# Mutating a minibinder against Alteromonas COQ7

The target was the ubiquinone biosynthesis protein COQ7 from Alteromonas.

Target sequence: MLFHAKSLEANYAKQVDKELRASHAGETGAVWIYRGAIVAEFVSSLFYITTTNNDIKRFTREHLKTERQHLAIFENEMPLFRGSFILPLWIAAGFITGFLPRLFGQNWFFYTIYRVEQFVDAHYDSQCKTLSALPIPPRNIIARFKHCQEEEQHHRDEALSLMTHPPSLVMRLWGIAVEKGSSAAVAVAKRI

Starting binder: MSIKEITQDFAKDVKDEVDDEDNRFFKAAMKATLSIVLAIFGGDDADDIMKELDKLIDKYFPF

Here is the predicted structure of the unmutated complex.
């Protein structure tokens, strides 16, 4: 009885730690996606690569603020979990994921965000289900995940609405790479 | 002159979105990215352009 209760308590704490660590890494990456896009705006201006319009600027700045708020939510939950040991890798991955498509223009950028937010929505949904199935669900943490999920759903829908044409085959292949890369990053962040 | 105007406009445009603690890491990422881009595409003028950008970025992102 007592040994079994300790084992369940340890598994509960470990599951909460893994899910919070994954979301903290993901929100860190999301912040740096928008920072990468901002630097790409600057590079584009210096080299006349693409034109920047108010829609991209507004989207990027508003969503950067939102992602920083999400990151703060998870940072406030420390020390309930530990951060990923390879957080600098998540920063670099985020930066590249925002920087590269932004250089190719509006549709590449918004489609990339759409695919990222589509993954993030599904991931938050899965996390909420996993935590809700625990013997004593951590309701405050689940509420935080649902709040973040709802805002990411809005970001996803807004990104899609701002595209001017459907994604090309190359864009769709890039989107698959982004989805698979995000999935791998989550799996790694849960462990490291 | 054109680089100065572009950099000044950019700094004004993004200043409210990056707080003082984040400026340090954002500035470093921006400088590293510009150095790489100029090394690949900047030709013979890459070093001079990067020196000017380095000074302008330090001016408009003080930290």
């Amino acid at each position: 009885m007592l040994f079994h209760a300790k084992s369940l308590e340890a598994n509960y704490a470990k599951q909460v730690d893994k899910e919070l660590r994954a979301s903290h890494a993901g929100e860190t990456g999301a912040v740096w996606i928008y920072r990468g896009a901002i630097v790409a705006e600057f590079v584009s201006s210096l080299f006349y690569i693409t034109t920047t319009n108010n829609d991209i600027k507004r989207f990027t700045r508003e969503h950067l603020k939102t992602e920083r708020q999400h990151l703060a939510i998870f940072e406030n939950e420390m020390p309930l979990f530990r951060g990923s040991f390879i957080l600098p890798l998540w920063i670099a991955a985020g930066f590249i994921t925002g920087f590269l498509p932004r250089l190719f223009g509006q549709n590449w950028f918004f489609y990339t965000i759409y695919r990222v937010e589509q993954f993030v929505d599904a991931h938050y949904d899965s996390q909420c289900k996993t935590l809700s199935a625990l013997p004593i669900p951590p309701r405050n943490i689940i509420a935080r995940f649902k709040h973040c999920q709802e805002e990411e759903q809005h970001h996803r829908d807004e990104a899609l609405s701002l595209m001017t044409h459907p994604p090309s085959l190359v864009m769709r292949l890039w989107g698959i790479a982004v989805e698979k890369g995000s999935s791998a990053a989550v799996a790694v962040a849960k462990r490291i | 002159m054109s680089i100065k105007e572009i950099t000044q406009d950019f700094a004004k445009d993004v200043k409210d979105e990056v707080d003082d603690e984040d400026n340090r890491f954002f500035k470093a990422a921006m400088k590293a990215t510009l150095s790489i881009v100029l090394a690949i595409f900047g030709g013979d003028d890459a070093d001079d352009i990067m020196k000017e950008l380095d000074k302008l970025i330090d001016k408009y992102f003080p930290f």

All structures and binding changes here were computer predictions, not lab measurements.

## The binder's second helix and neighbouring positions

Round 1 made the binder mutations D22→L and L34→R, which were predicted to be very harmful. D22 had formed a salt bridge with target R35, and L34 had rested against target F42. Neither replacement kept a steady contact, and the binder docked differently. Removing a charge pair and putting a charge beside an aromatic ring were both plausible costs.

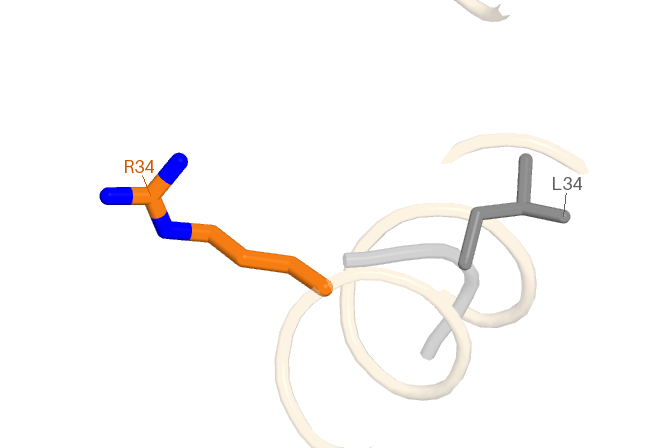
L34→R, with the old binder overlaid on the new pose, the old side chain gray and the new one orange; target residues, blue in other close-ups, were too distant to draw. Only one of the repeated predictions is pictured each time, with dashes for its possible hydrogen bonds; only those that persist from model to model count as bonds in the text.

Round 2 went back to the starting binder and paired D22→L with L53→Y, again with a very harmful predicted effect. No reliable docking emerged. Leucine could not replace the salt bridge to target R35, and tyrosine may have been too bulky where L53, on the third helix, had met target L46.

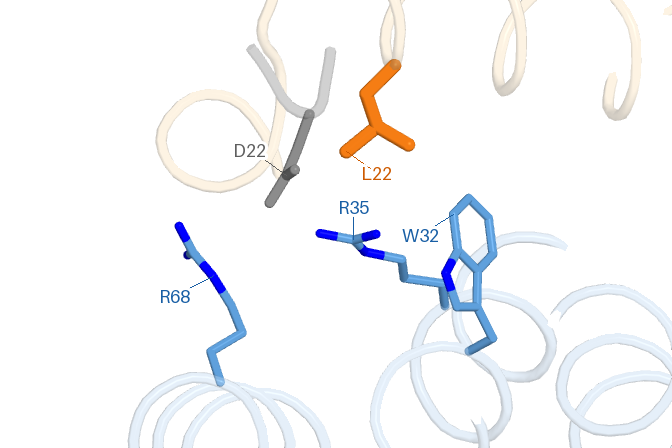
D22→L beside target W32, R35 and R68.

F26→A and L34→V, in round 3, were predicted to do severe harm. F26 had lain across target R35, I38 and V39, and L34 against target F42. The model could no longer place the binder with confidence, perhaps because the two smaller side chains buried too little hydrophobic surface.

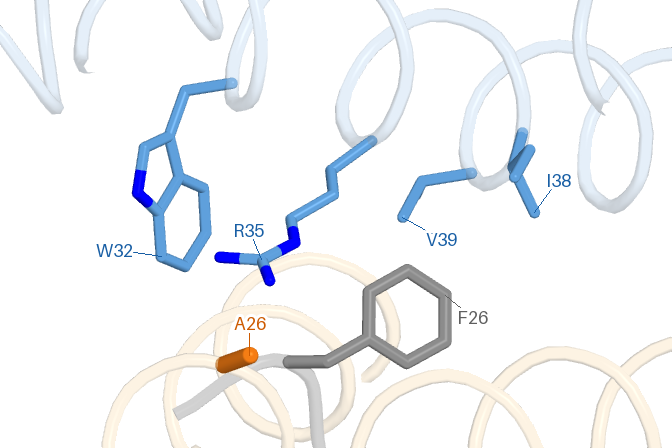
F26→A with target W32, R35, I38 and V39.

## Both helices along target I38, V39 and F42

Round 4 tried I6→M and E17→Y, a pair predicted to be harmful. I6 had touched target F42, S45 and L46, whereas methionine only grazed L46. E17 had leaned on target R61 and L64; tyrosine reached target I38, E41, T60 and R61 and hydrogen-bonded to E41. That longer set of partners did not add up to a better design.

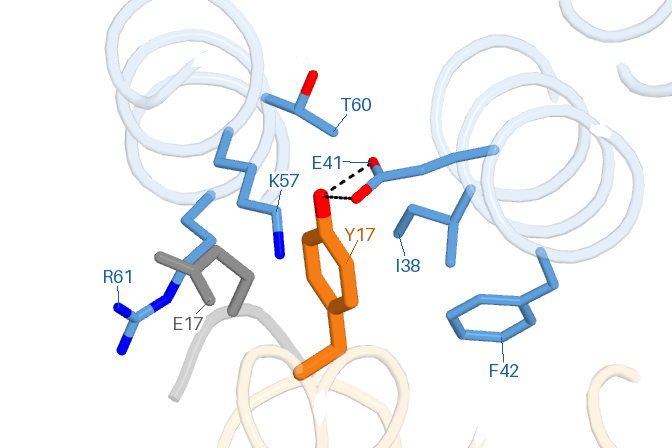
E17→Y among target I38, E41, T60 and R61, with the old binder overlaid on the new pose.

In round 5, F26→W with T33→K was predicted to be highly harmful. T33 had sat among target V39, F95 and F99, a greasy setting in which a lysine would be costly to bury. Tryptophan might also have crowded the site by target R35, I38 and V39. With no dependable pose, both ideas remained guesses.

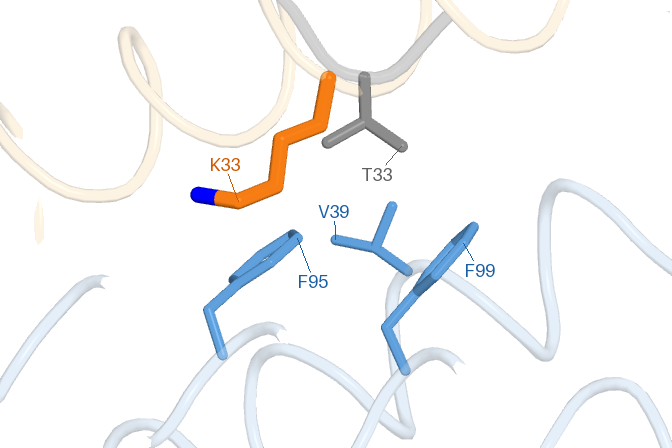
T33→K near target V39, F95 and F99, with the variant overlaid on the earlier pose.

Round 6 combined F10→I and D22→T, and the predicted harm was large. Isoleucine stayed on target F42 but traded target I38 for E41. Threonine merely brushed target R35, with no charge to form a salt bridge, and binder D13 lost its bridge to target R61. Weaker pairing with these arginines was one likely cost, despite a new bridge from binder D9 to target K57.

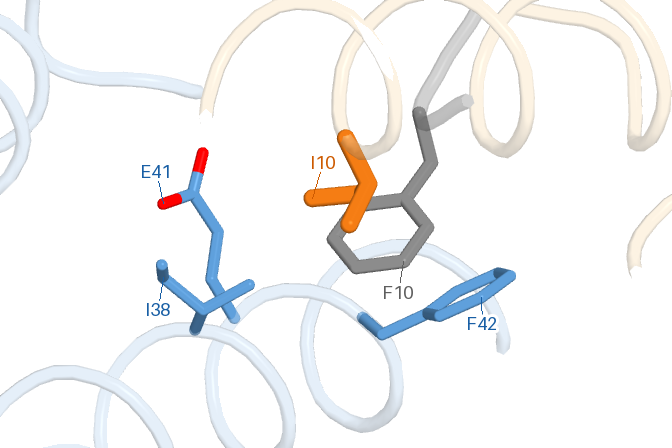
F10→I with target I38, E41 and F42.

I6→V and T33→I came in round 7 and were predicted to be very harmful. Valine kept the contacts with target F42, S45 and L46, while isoleucine kept target F95 and F99 and lost V39. Such small differences did not explain so large a drop.

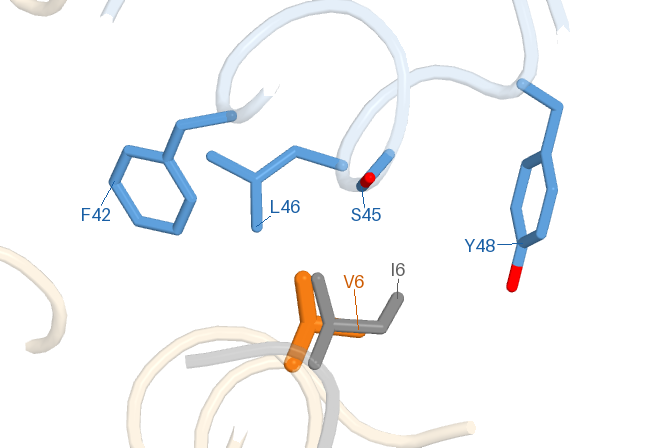
I6→V beside target F42, S45, L46 and Y48.

## Around target R61 and L46

Round 8 introduced V14→L and E17→N, which were predicted to be helpful. Leucine touched target I38 as valine had, and asparagine kept target R61 while letting go of L64. Binder E21 gained a salt bridge with target R68, although binder A29 and T33 left target F95. A small resettling toward R68 may have helped, but neither mutation could be credited alone. Both were carried into the working design.

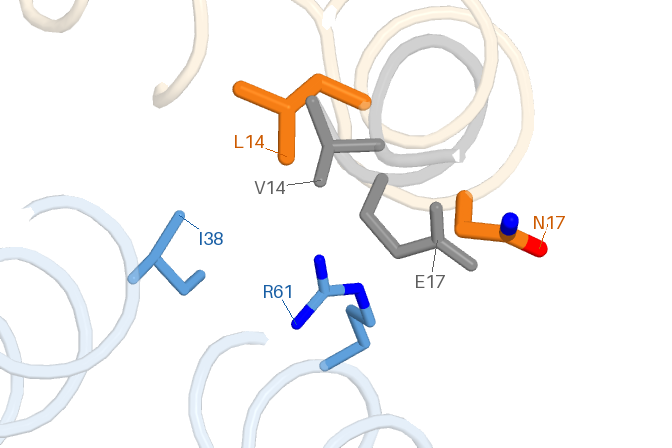
E17→N and V14→L with target I38 and R61, the old binder overlaid on the new pose.

Round 9 added M1→Q and L34→F, and this pair too was predicted to help. Position 1 kept a backbone hydrogen bond to target Y48. L34 had by now been touching target F42, L46 and F47, and phenylalanine retained the first two. Elsewhere, binder F25 gained target V39 and F95, and binder V18 reached target R61, while binder M30 and T33 left target V39. The benefit may have come from this redistributed packing. Both mutations joined the working design.

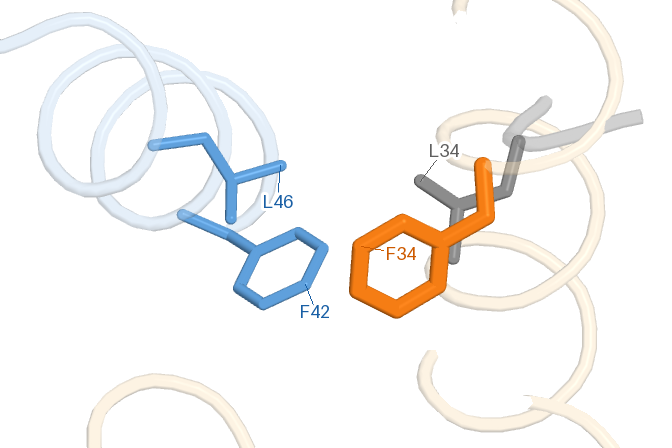
L34→F against target F42 and L46, with the old binder overlaid on the new pose.

## The target's arginines: R35, R61 and R68

For round 10, the mutations were D13→R and F25→K, predicted to be severely harmful. D13 had formed a salt bridge with target R61, and F25 had covered target W32, R35, V39 and F95. No trustworthy pose remained. Both mutations put positive charge near arginines, and one also removed an aromatic ring, so repulsion and lost packing were reasonable suspects.

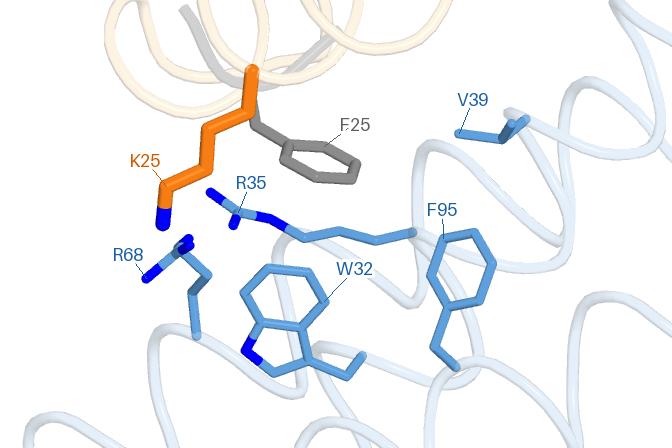
F25→K near target W32, R35, V39, R68 and F95, with the variant overlaid on the earlier pose.

Round 11's E21→K and D22→Q were predicted to be harmful. In the working design, E21 paired with target R68, and D22 with both target R35 and R68. The binder shifted, with lysine finding target E75 and glutamine hydrogen-bonding to target W32. These new partners apparently did not make up for the lost arginine bridges.

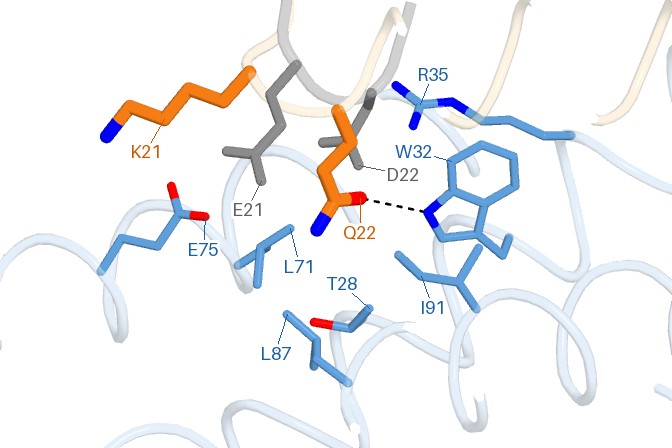
D22→Q and E21→K with target W32, R35 and E75, the old binder overlaid on the new pose.

With N17→D and V37→L in round 12, the prediction was of major harm. Aspartate left target R61 to bridge target R35 and R68, and position 37 moved from target F47 to V43. In the shifted pose, binder Q1 lost target Y48, and binder E21 no longer rested on target R68. An extra acid may have drawn the binder out of register.

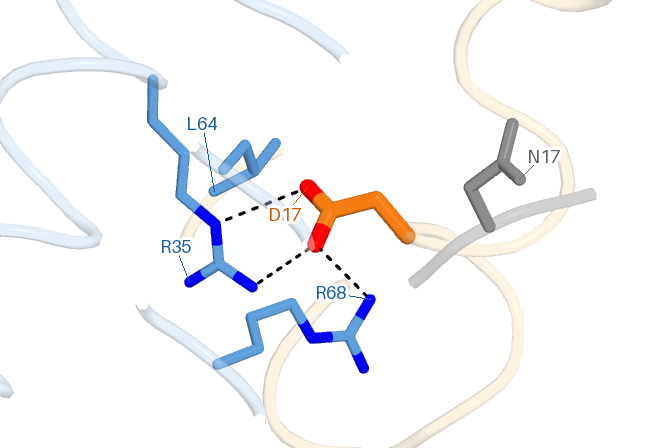
N17→D with target R35, L64 and R68, the old binder overlaid on the new pose.

## The F42 patch and the arginine patch on the target

Round 13 tested V18→T and F34→L, together predicted to be very harmful. V18 had rested on target R61, while threonine only skimmed target R61 and L64. Leucine kept target F42 and L46 and regained F47, but binder F25 lost target V39 and F95. Looser packing at binder positions 18 and 25 could have contributed.

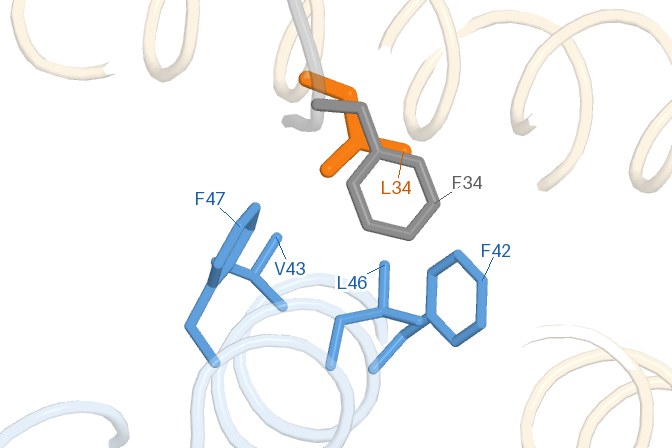
F34→L with target F42, V43, L46 and F47, the old binder overlaid on the new pose.

In round 14, F10→V and F34→N were predicted to be harmless, leaving things about level. Both new residues still touched target F42, though valine lost target I38 and asparagine lost target L46. Binder I3 picked up target L46 and binder I6 picked up target F42, possibly compensating for the missing rings. The working design stayed unchanged.

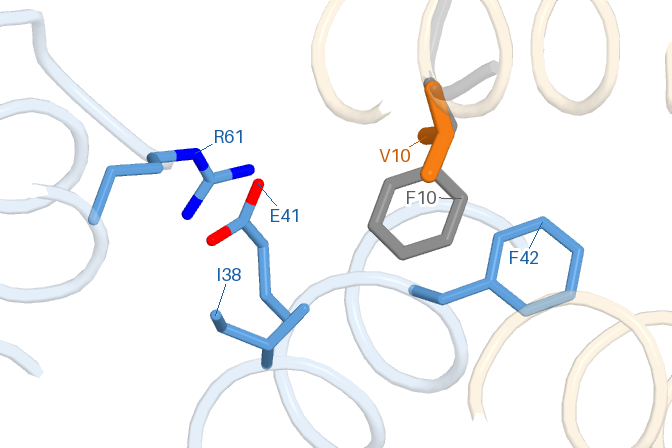
F10→V with target I38, E41, F42 and R61.

Round 15 brought D13→G and D22→Y, a combination predicted to be strongly harmful. It removed the acids that had bridged target R61, R35 and R68, and glycine may also have destabilized the first helix. The binder's placement was too uncertain to read new contacts from.

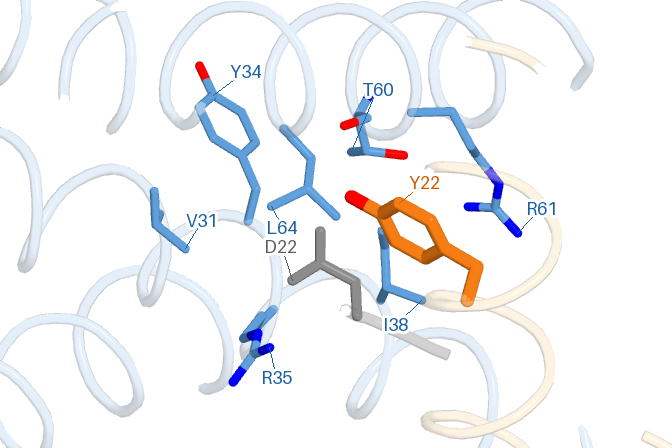
D22→Y near target Y34, R35, R61 and L64, with the variant overlaid on the earlier pose.

E21→K and F34→M, in round 16, were predicted to cause substantial harm. Lysine stayed beside target R68, turning a salt bridge into a meeting of like charges. Methionine touched target F42, L46 and F47, but binder F25 lost target V39 and F95, and binder V18 lost target R61. Repulsion and poorer packing may both have mattered.

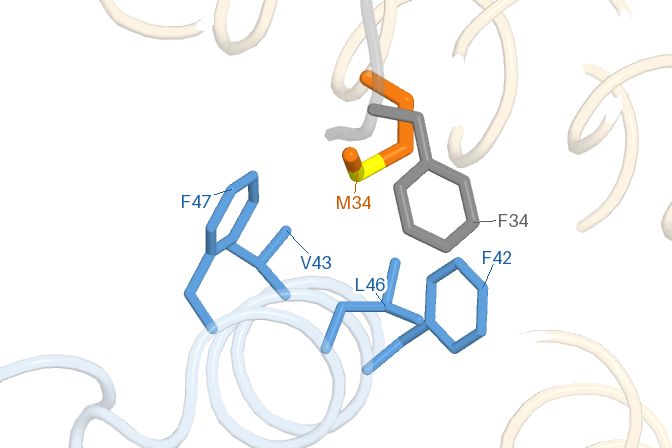
F34→M with target F42, V43, L46 and F47, the old binder overlaid on the new pose.

## The whole interface

The best design was the working design from round 9, carrying M1→Q, V14→L, E17→N and L34→F. It was predicted to be far better than the start, with a confidently modelled interface.

Final binder: QSIKEITQDFAKDLKDNVDDEDNRFFKAAMKATFSIVLAIFGGDDADDIMKELDKLIDKYFPF

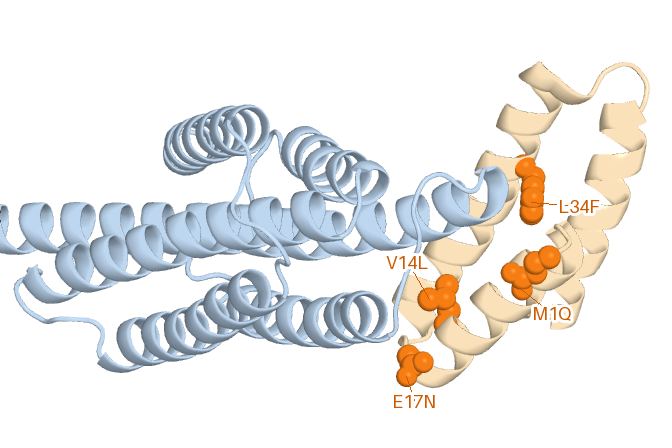
The final complex, with the target pale blue, the binder pale orange and the side chains changed from the start as orange spheres.

The predictions favored acids at binder positions 13, 21 and 22, facing target R61, R68 and R35. Every round that replaced one did worse, although mutations always came in pairs, so individual effects remained inferences. Placement seemed to matter as well: neutral asparagine at 17 belonged to the best design, while aspartate there accompanied a shifted pose and a large loss.

They also favored phenylalanines at binder 25 and 26 over target W32, I38, V39 and F95, along with binder V18 against target R61. Binder I6, F10, M30, T33, F34 and V37 gave mostly hydrophobic cover to target F42, L46 and F47, although the rings at 10 and 34 could be replaced together at no clear cost. On these predictions, the things to avoid were positive charges near the target's arginines, charged side chains against its hydrophobic surface, and trading established salt bridges for new contacts elsewhere.